# Mutations in a minibinder against D-lactate dehydrogenase

The target is bacterial fermentative D-lactate dehydrogenase.

Target sequence: MRITLFSSKTYDRDSFLAANRPHGFELHFLEARLDPDTATLAAGAEVVCPFVNDVLSAPVLEKLAAGGTRLIALRSAGYNHVDLACAQRLGLPVVRVPAYSPHAVAEHTVALILGKGDRFIFRTSS

Starting binder: MSSEEEPSPEELEKYYSVLAFIASYIIEEYRRAGIKVSPDSPEFEKMFEYIVIAASPSLAESMREFLKEFIRRNQ

Co-folded model of the target and the binder:
């Protein structure tokens, strides 16, 4: 299974390579930002891993899906850069991979629940 | 007529492989910080809600049960 990372940095490479050792995924690290022009670079990747400054607008998500993307794995605390309604229409689940310590992750998740962000899990009923 | 929302068994295996990858990273970082994550703990729920931003209700339920079992196997 291929995972393509956009806007990758040395920290991303080191962290992902170490965590990937028991799983053996094919990791592709791109320094380029994800936008409508670079989305085709992810063709053949089942998982795309963007960062906070990457563009996940409807046109981008549509190109990713056409190129075989089945999962969006965010490595950013926020997800305002993702058109979640479009991801839902395309059947693209969106998950979040931590890029910093689990303690900071746990604290940040609580802030999102108690603060501005709600509805972090997609719901189809009612 | 037919539902397109239900993932195939092959798709579920791919999603579970990514979840195992993410969860092993988070659990290891928690262990280094002295935090234990067990399937029935508040820490599990915080971790799950951090990981899964959007998914269908059936897929989210399947992901949750997979992660609980993954943690039990890797205690």
């Amino acid at each position: 299974m291929r995972i393509t990372l956009f806007s990758s940095k040395t920290y991303d490479r080191d962290s992902f390579l170490a965590a990937n050792r028991p799983h053996g995924f094919e990791l592709h690290f791109l320094e380029a930002r994800l936008d409508p022009d670079t989305a085709t670079l992810a063709a053949g990747a089942e998982v795309v891993c963007p960062f906070v400054n990457d563009v996940l607008s409807a046109p981008v998500l549509e190109k990713l899906a056409a190129g075989g993307t089945r999962l969006i794995a965010l490595r950013s605390a926020g997800y305002n850069h993702v058109d979640l309604a479009c991801a839902q229409r395309l059947g693209l689940p969106v998950v979040r991979v931590p890029a910093y310590s689990p303690h900071a992750v746990a604290e940040h998740t609580v802030a999102l629940i108690l603060g501005k962000g709600d509805r972090f899990i997609f719901r189809t009923s009612s | 007529m037919s539902s397109e929302e239900e993932p195939s068994p092959e798709e579920l295996e791919k999603y579970y492989s990514v979840l195992a990858f993410i969860a092993s990273y988070i659990i290891e970082e928690y262990r280094r910080a002295g935090i234990k994550v067990s399937p029935d703990s508040p820490e599990f729920e915080k971790m799950f809600e951090y990981i899964v931003i959007a998914a269908s209700p059936s897929l989210a339920e399947s992901m949750r049960e997979f992660l609980k079992e993954f943690i039990r196997r890797n205690q």

Every structure and binding outcome described here is computed rather than measured.

## 1. Binder positions 21, 50 and 53

With methionine in place of Phe21, tryptophan in place of Tyr50 and valine in place of Ile53, the binder is predicted to prove far superior. The larger ring at 50, in helix 2, keeps the backbone hydrogen bond to target Arg96 and trades Val105 for Val97, Pro98, Thr109, Leu112 and Ile113. Met21 and Val53 touch less than their predecessors, and the binder shifts. Broader nonpolar contact may explain the gain, though no mutation is isolated. All three enter the running best.

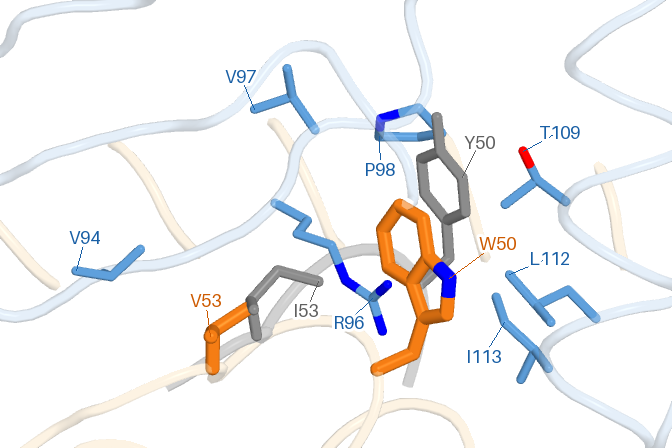
Valine in place of Ile53 and tryptophan in place of Tyr50 near target Val94, Arg96 and Leu112, with old side chains gray, new ones orange and target residues blue. The close-ups each come from a single predicted structure, whose polar contacts are dashed; the text goes by what most predictions agree on, which may be fewer bonds.

## 2. Binder positions 15, 20 and 29

The mutant with glutamine in place of Tyr15, valine in place of Ala20 and leucine in place of Glu29 is predicted to underperform the running best badly. In helix 1, Tyr15 hydrogen-bonds to the backbone of target Arg70 and lies against Leu71 and Pro93, whereas glutamine merely touches Arg70, a plausible cost. Val20 finds no lasting partner, and Leu29 moves from target Ala106 and Val110 to Val105.

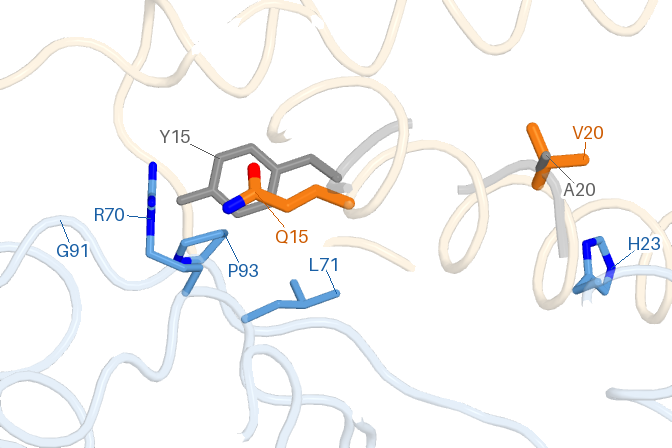
Glutamine in place of Tyr15 and valine in place of Ala20, with target His23, Arg70 and Leu71.

## 3. Binder positions 18 and 51

In simulations, the mutant with alanine in place of Val18 and leucine in place of Ile51 binds far less favorably than the running best. Leu51 preserves isoleucine's contacts, but the smaller Ala18 no longer reaches target Leu71. The binder shifts and its Tyr15 loses its hydrogen bond and much of its packing, suggesting that Val18 helps seat helix 1.

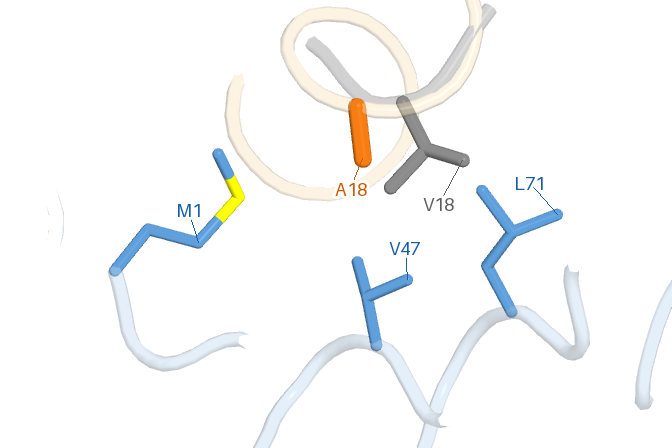
Alanine in place of Val18 near target Met1 and Leu71, with the old binder overlaid on the new pose.

## 4. Binder positions 11 and 59

The binder bearing valine in place of Glu11 and methionine in place of Leu59 is expected to stick far worse than the running best. Valine cannot reproduce the salt bridge to target Arg70, and methionine replaces a branched side chain resting on Pro93. No reliable complex emerges, so the cause is unresolved.

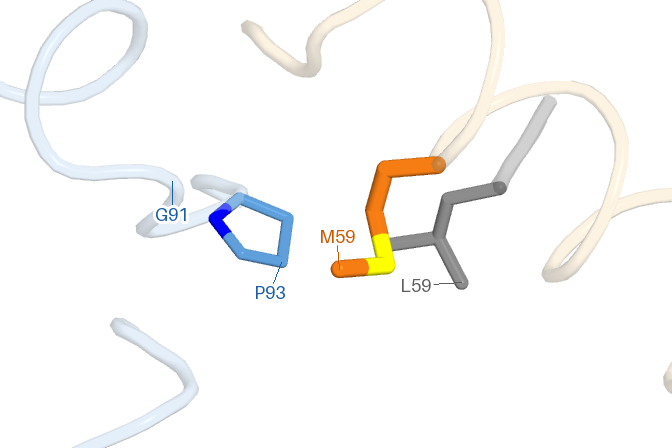
Methionine in place of Leu59, with target Gly91 and Pro93.

## 5. Binder positions 26 and 55

With leucine in place of Ile26 and lysine in place of Ala55, the binder is predicted to prove far inferior. Ile26 contacts target Pro98 and Ile113, and Ala55 grazes Pro93, but neither replacement holds a contact. The binder moves, breaking the salt bridge from its Lys14 to target Glu46. Side-chain branching at 26 may matter.

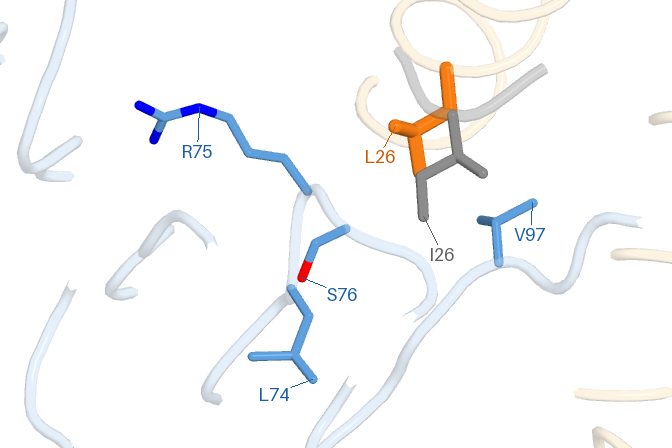
Leucine in place of Ile26 near target Leu74 and Val97, with the old binder overlaid on the new pose.

## 6. Binder positions 15 and 17

The mutant with glutamate in place of Tyr15 and aspartate in place of Ser17 is predicted to fall far short of the running best. Its placement is uncertain, but the original residues touch target Leu71, Pro93 and Phe25, nonpolar surfaces that probably suit carboxylates poorly.

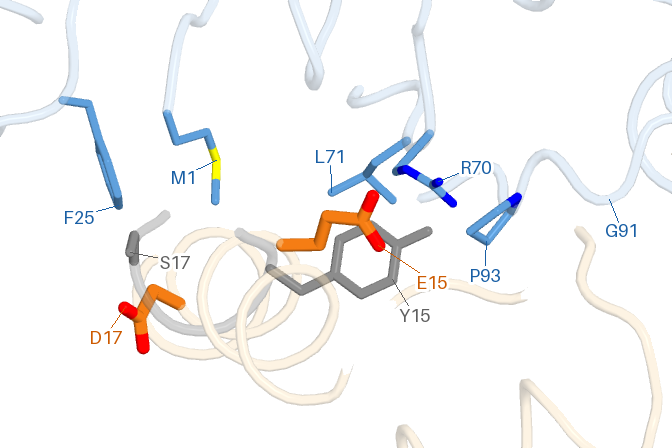
Glutamate in place of Tyr15 and aspartate in place of Ser17, with target Phe25, Arg70 and Leu71.

## 7. Binder positions 30 and 50

In simulations, the mutant with glutamate in place of both Tyr30 and Trp50 binds far less favorably. Glu30 abandons target Val110, Ile113 and Leu114. Glu50 keeps the backbone hydrogen bond and adds a salt bridge to target Arg96, but loses tryptophan's packing. The charge pair apparently cannot compensate for two lost rings.

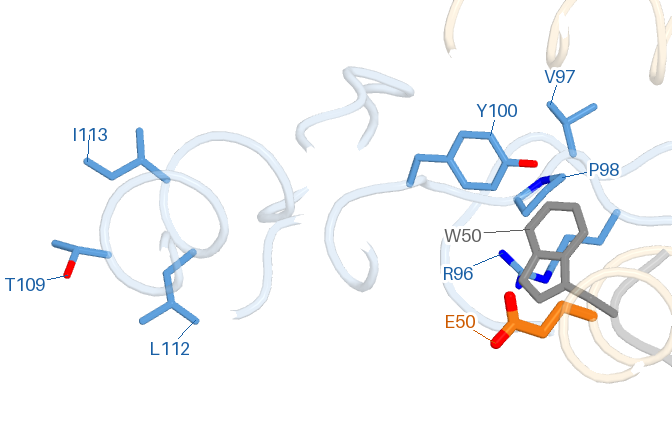
Glutamate in place of Trp50, with target Arg96, Pro98 and Leu112.

## 8. Binder positions 14, 24 and 46

The binder bearing glycine in place of Lys14, lysine in place of Ser24 and histidine in place of Lys46 is expected to stick far worse. Beforehand, Lys14 pairs with target Glu46, Ser24 brushes His23, and Lys46 lies against Ile113 and Leu114. Glycine could destabilize helix 1, but without a dependable complex this remains conjecture.

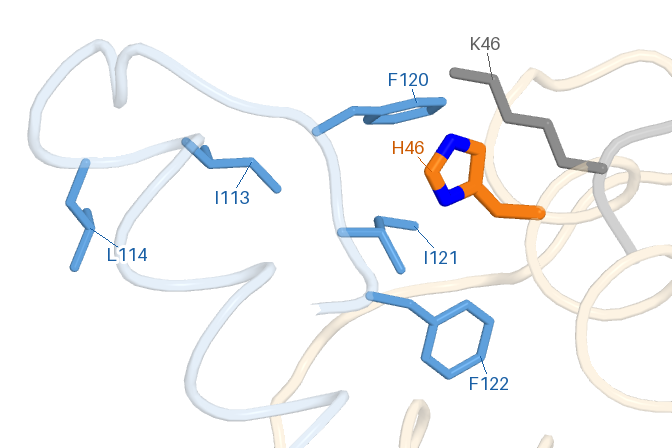
Histidine in place of Lys46, with target Ile113 and Leu114.

## 9. Binder positions 43, 50 and 59

With aspartate in place of Glu43, phenylalanine in place of Trp50 and methionine in place of Leu59, the binder is predicted to prove far inferior. Glu43 only skims target Leu114, while the other two sites pack around Arg96 and Pro93. No trustworthy pose results. Met59 is shared with mutant 4 and is therefore a suspect.

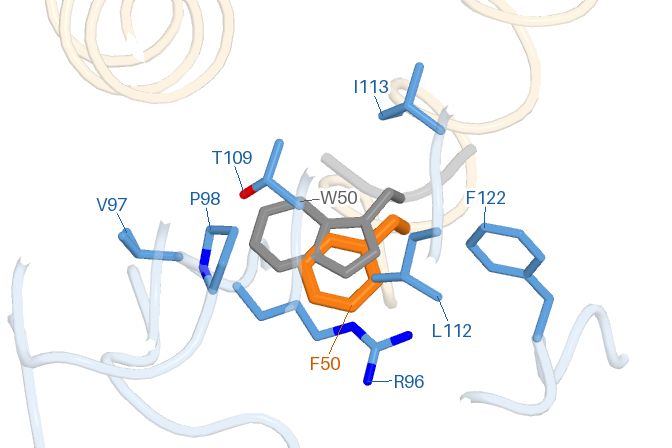
Phenylalanine in place of Trp50, with target Arg96, Pro98 and Leu112.

## 10. Binder positions 53 and 54

The mutant with glutamate in place of Val53 and phenylalanine in place of Ala54 is predicted to underperform the running best severely. Both original loop residues form backbone hydrogen bonds with target Val94, and Val53 nestles against Tyr79 and Leu84. Charge and bulk may disrupt this close fit, although the mutant cannot be placed with confidence.

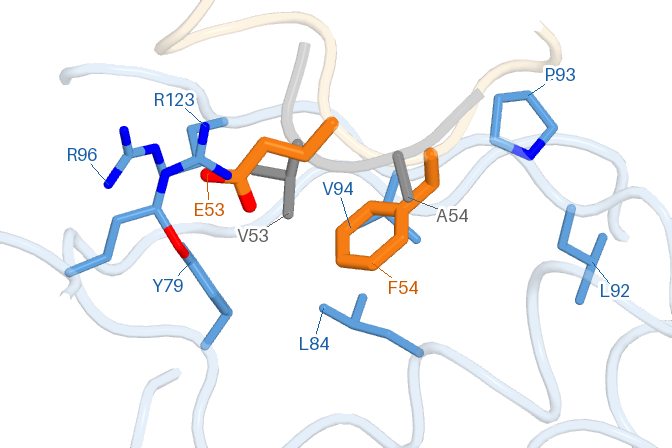
Glutamate in place of Val53 and phenylalanine in place of Ala54, overlaid on the earlier pose near target Tyr79, Leu84 and Val94.

## 11. Binder positions 17 and 54

In simulations, the mutant with tryptophan in place of Ser17 and isoleucine in place of Ala54 binds far less favorably. Both residues gain contacts, Trp17 with target His23 and Ile54 with Leu84 and Gln88. However, the binder shifts, its Lys14 loses packing and its Tyr15 leaves target Pro93. The added bulk may displace established contacts.

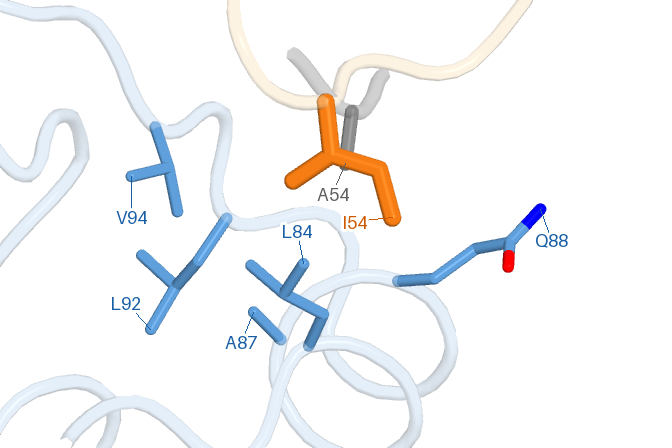
Isoleucine in place of Ala54, with target Leu84, Gln88 and Val94.

## 12. Binder positions 43 and 59

The binder bearing glutamine in place of Glu43 and phenylalanine in place of Leu59 is expected to stick far worse. No credible complex is available to explain this. Since Glu43 hardly meets the target, a poor fit of the ring against target Pro93 is one possibility.

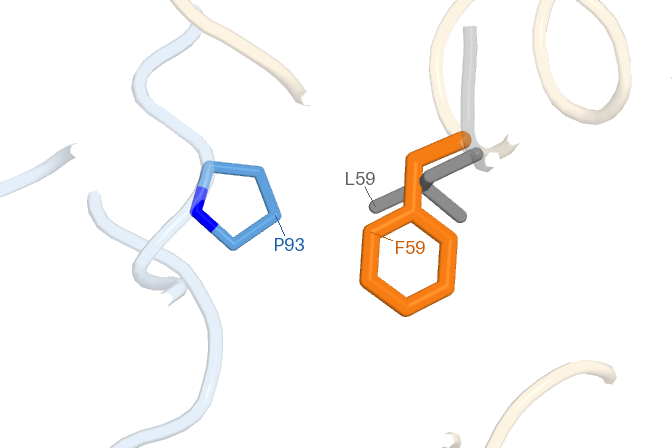
Phenylalanine in place of Leu59, with target Pro93.

## 13. Binder positions 25 and 46

With methionine in place of Tyr25 and glutamate in place of Lys46, the binder is predicted to prove superior. Met25, in helix 1, keeps target Pro98 and exchanges Ala106 for Ala19 and Val97, while the new glutamate gives up lysine's contacts with Ile113 and Leu114. Flexible methionine may fit this nonpolar patch better than tyrosine. Both mutations join the running best.

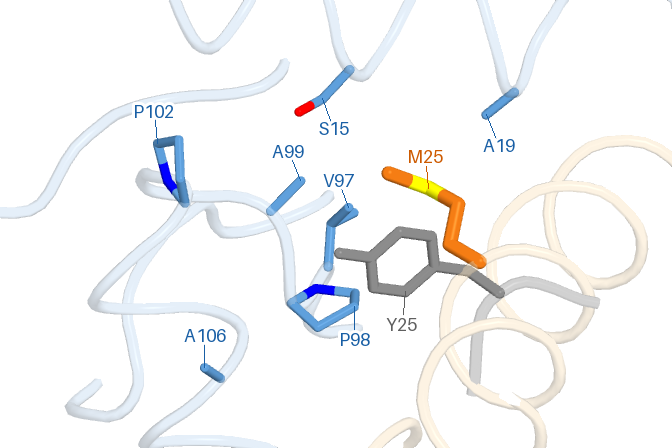
Methionine in place of Tyr25, with target Ala19, Val97 and Pro98.

## 14. Binder positions 11 and 14

The mutant with threonine in place of Glu11 and glutamate in place of Lys14 is predicted to outbind the running best. Thr11 still touches target Arg70 and Glu14 still touches target Met1, but both salt bridges disappear, and Glu14 sits near the like-charged target Glu46. The contacts do not explain the gain, though the bridges appear dispensable. Both mutations are carried forward.

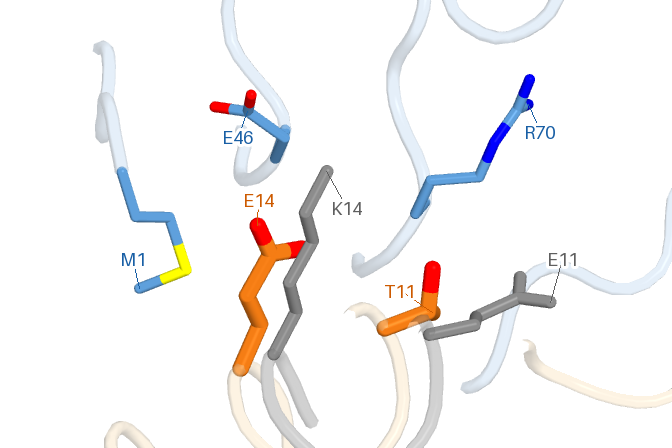
Glutamate in place of Lys14 and threonine in place of Glu11, with target Met1, Glu46 and Arg70.

## 15. Binder positions 15 and 20

In simulations, the mutant with phenylalanine in place of Tyr15 and leucine in place of Ala20 binds far less favorably than the running best. Phe15 retains target Leu71 and Pro93 but loses Arg70, including the hydrogen bond. Leu20 now leans on target His23. The missing hydroxyl is a plausible cause, although position 20 also changes.

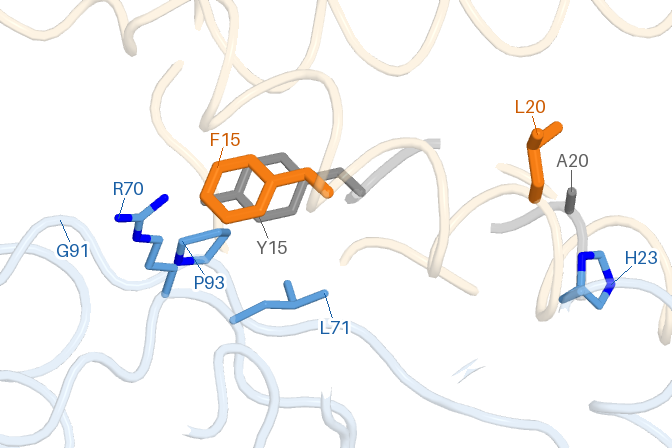
Phenylalanine in place of Tyr15 and leucine in place of Ala20, with target His23, Arg70 and Leu71.

## 16. Binder positions 18, 25 and 54

The binder bearing alanine in place of Val18, arginine in place of Met25 and isoleucine in place of Ala54 is expected to stick far worse. The pose shifts, and Ala18 trades target Met1 and Leu71 for Phe25. Arg25 loses methionine's snug packing, probably because charge suits that patch poorly. Ile54 again reaches target Leu84 and Gln88 without evident benefit.

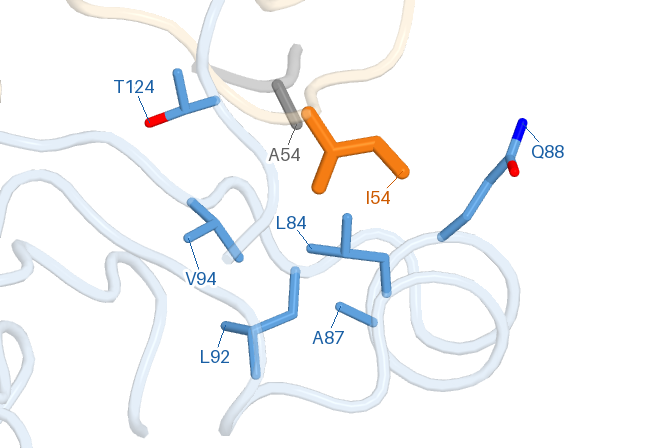
Isoleucine in place of Ala54, with target Leu84, Gln88 and Val94.

## 17. Binder positions 1 and 50

With serine in place of Met1 and tyrosine in place of Trp50, the binder is predicted to prove roughly equivalent. Position 1 has no stable target contact in either form. Tyr50 stays anchored to target Arg96 and gains Leu112, but loses Val97, Pro98 and a hydrogen bond to His108. Either ring appears adequate here, which cautions against crediting tryptophan alone for mutant 1. The running best is unchanged.

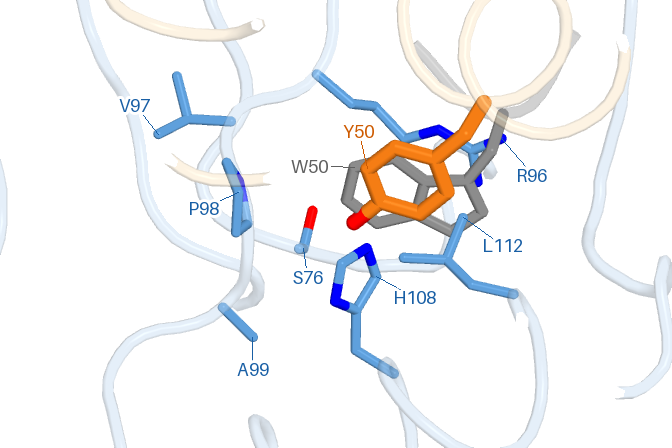
Tyrosine in place of Trp50, with target Arg96, His108 and Leu112.

## What the predictions favor

The best design overall is mutant 14, which also carries the mutations of mutants 1 and 13 and is predicted to bind far better than the starting binder.

Final binder: MSSEEEPSPETLEEYYSVLAMIASMIIEEYRRAGIKVSPDSPEFEEMFEWIVVAASPSLAESMREFLKEFIRRNQ

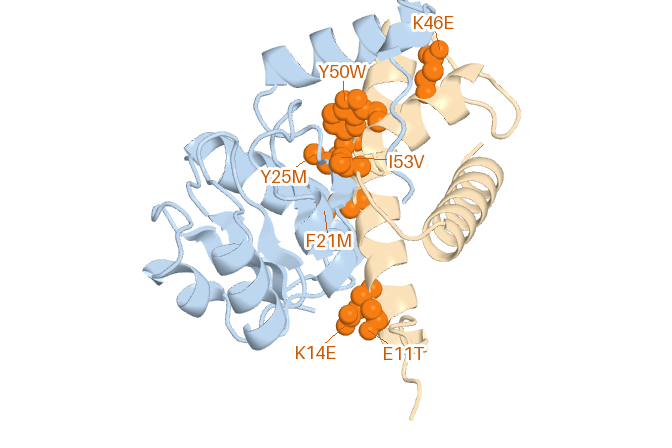
The final complex, with the target pale blue, the binder pale orange and side chains that differ from the start as orange spheres.

The predictions favor a largely nonpolar interface secured by backbone hydrogen bonds from binder residues 50, 51, 53 and 54 to target Arg96 and Val94. This stretch suits tryptophan or tyrosine at 50, isoleucine at 51, valine at 53 and a small alanine at 54, with Leu59 nearby against target Pro93.

In helix 1, they favor Tyr15 hydrogen-bonded to target Arg70, Val18 against Leu71, methionines at 21 and 25 beside Ala19, Ile26 on Pro98 and Tyr30 on Ile113. Salt bridges from binder positions 11 and 14 seem unnecessary.

Because every mutant combines changes, the cautions are inferences. The predictions argue against charge at binder positions 15, 17, 25, 30, 50 and 53, bulk at 17 and 54, a smaller residue at 18, and replacement of Tyr15 or Leu59.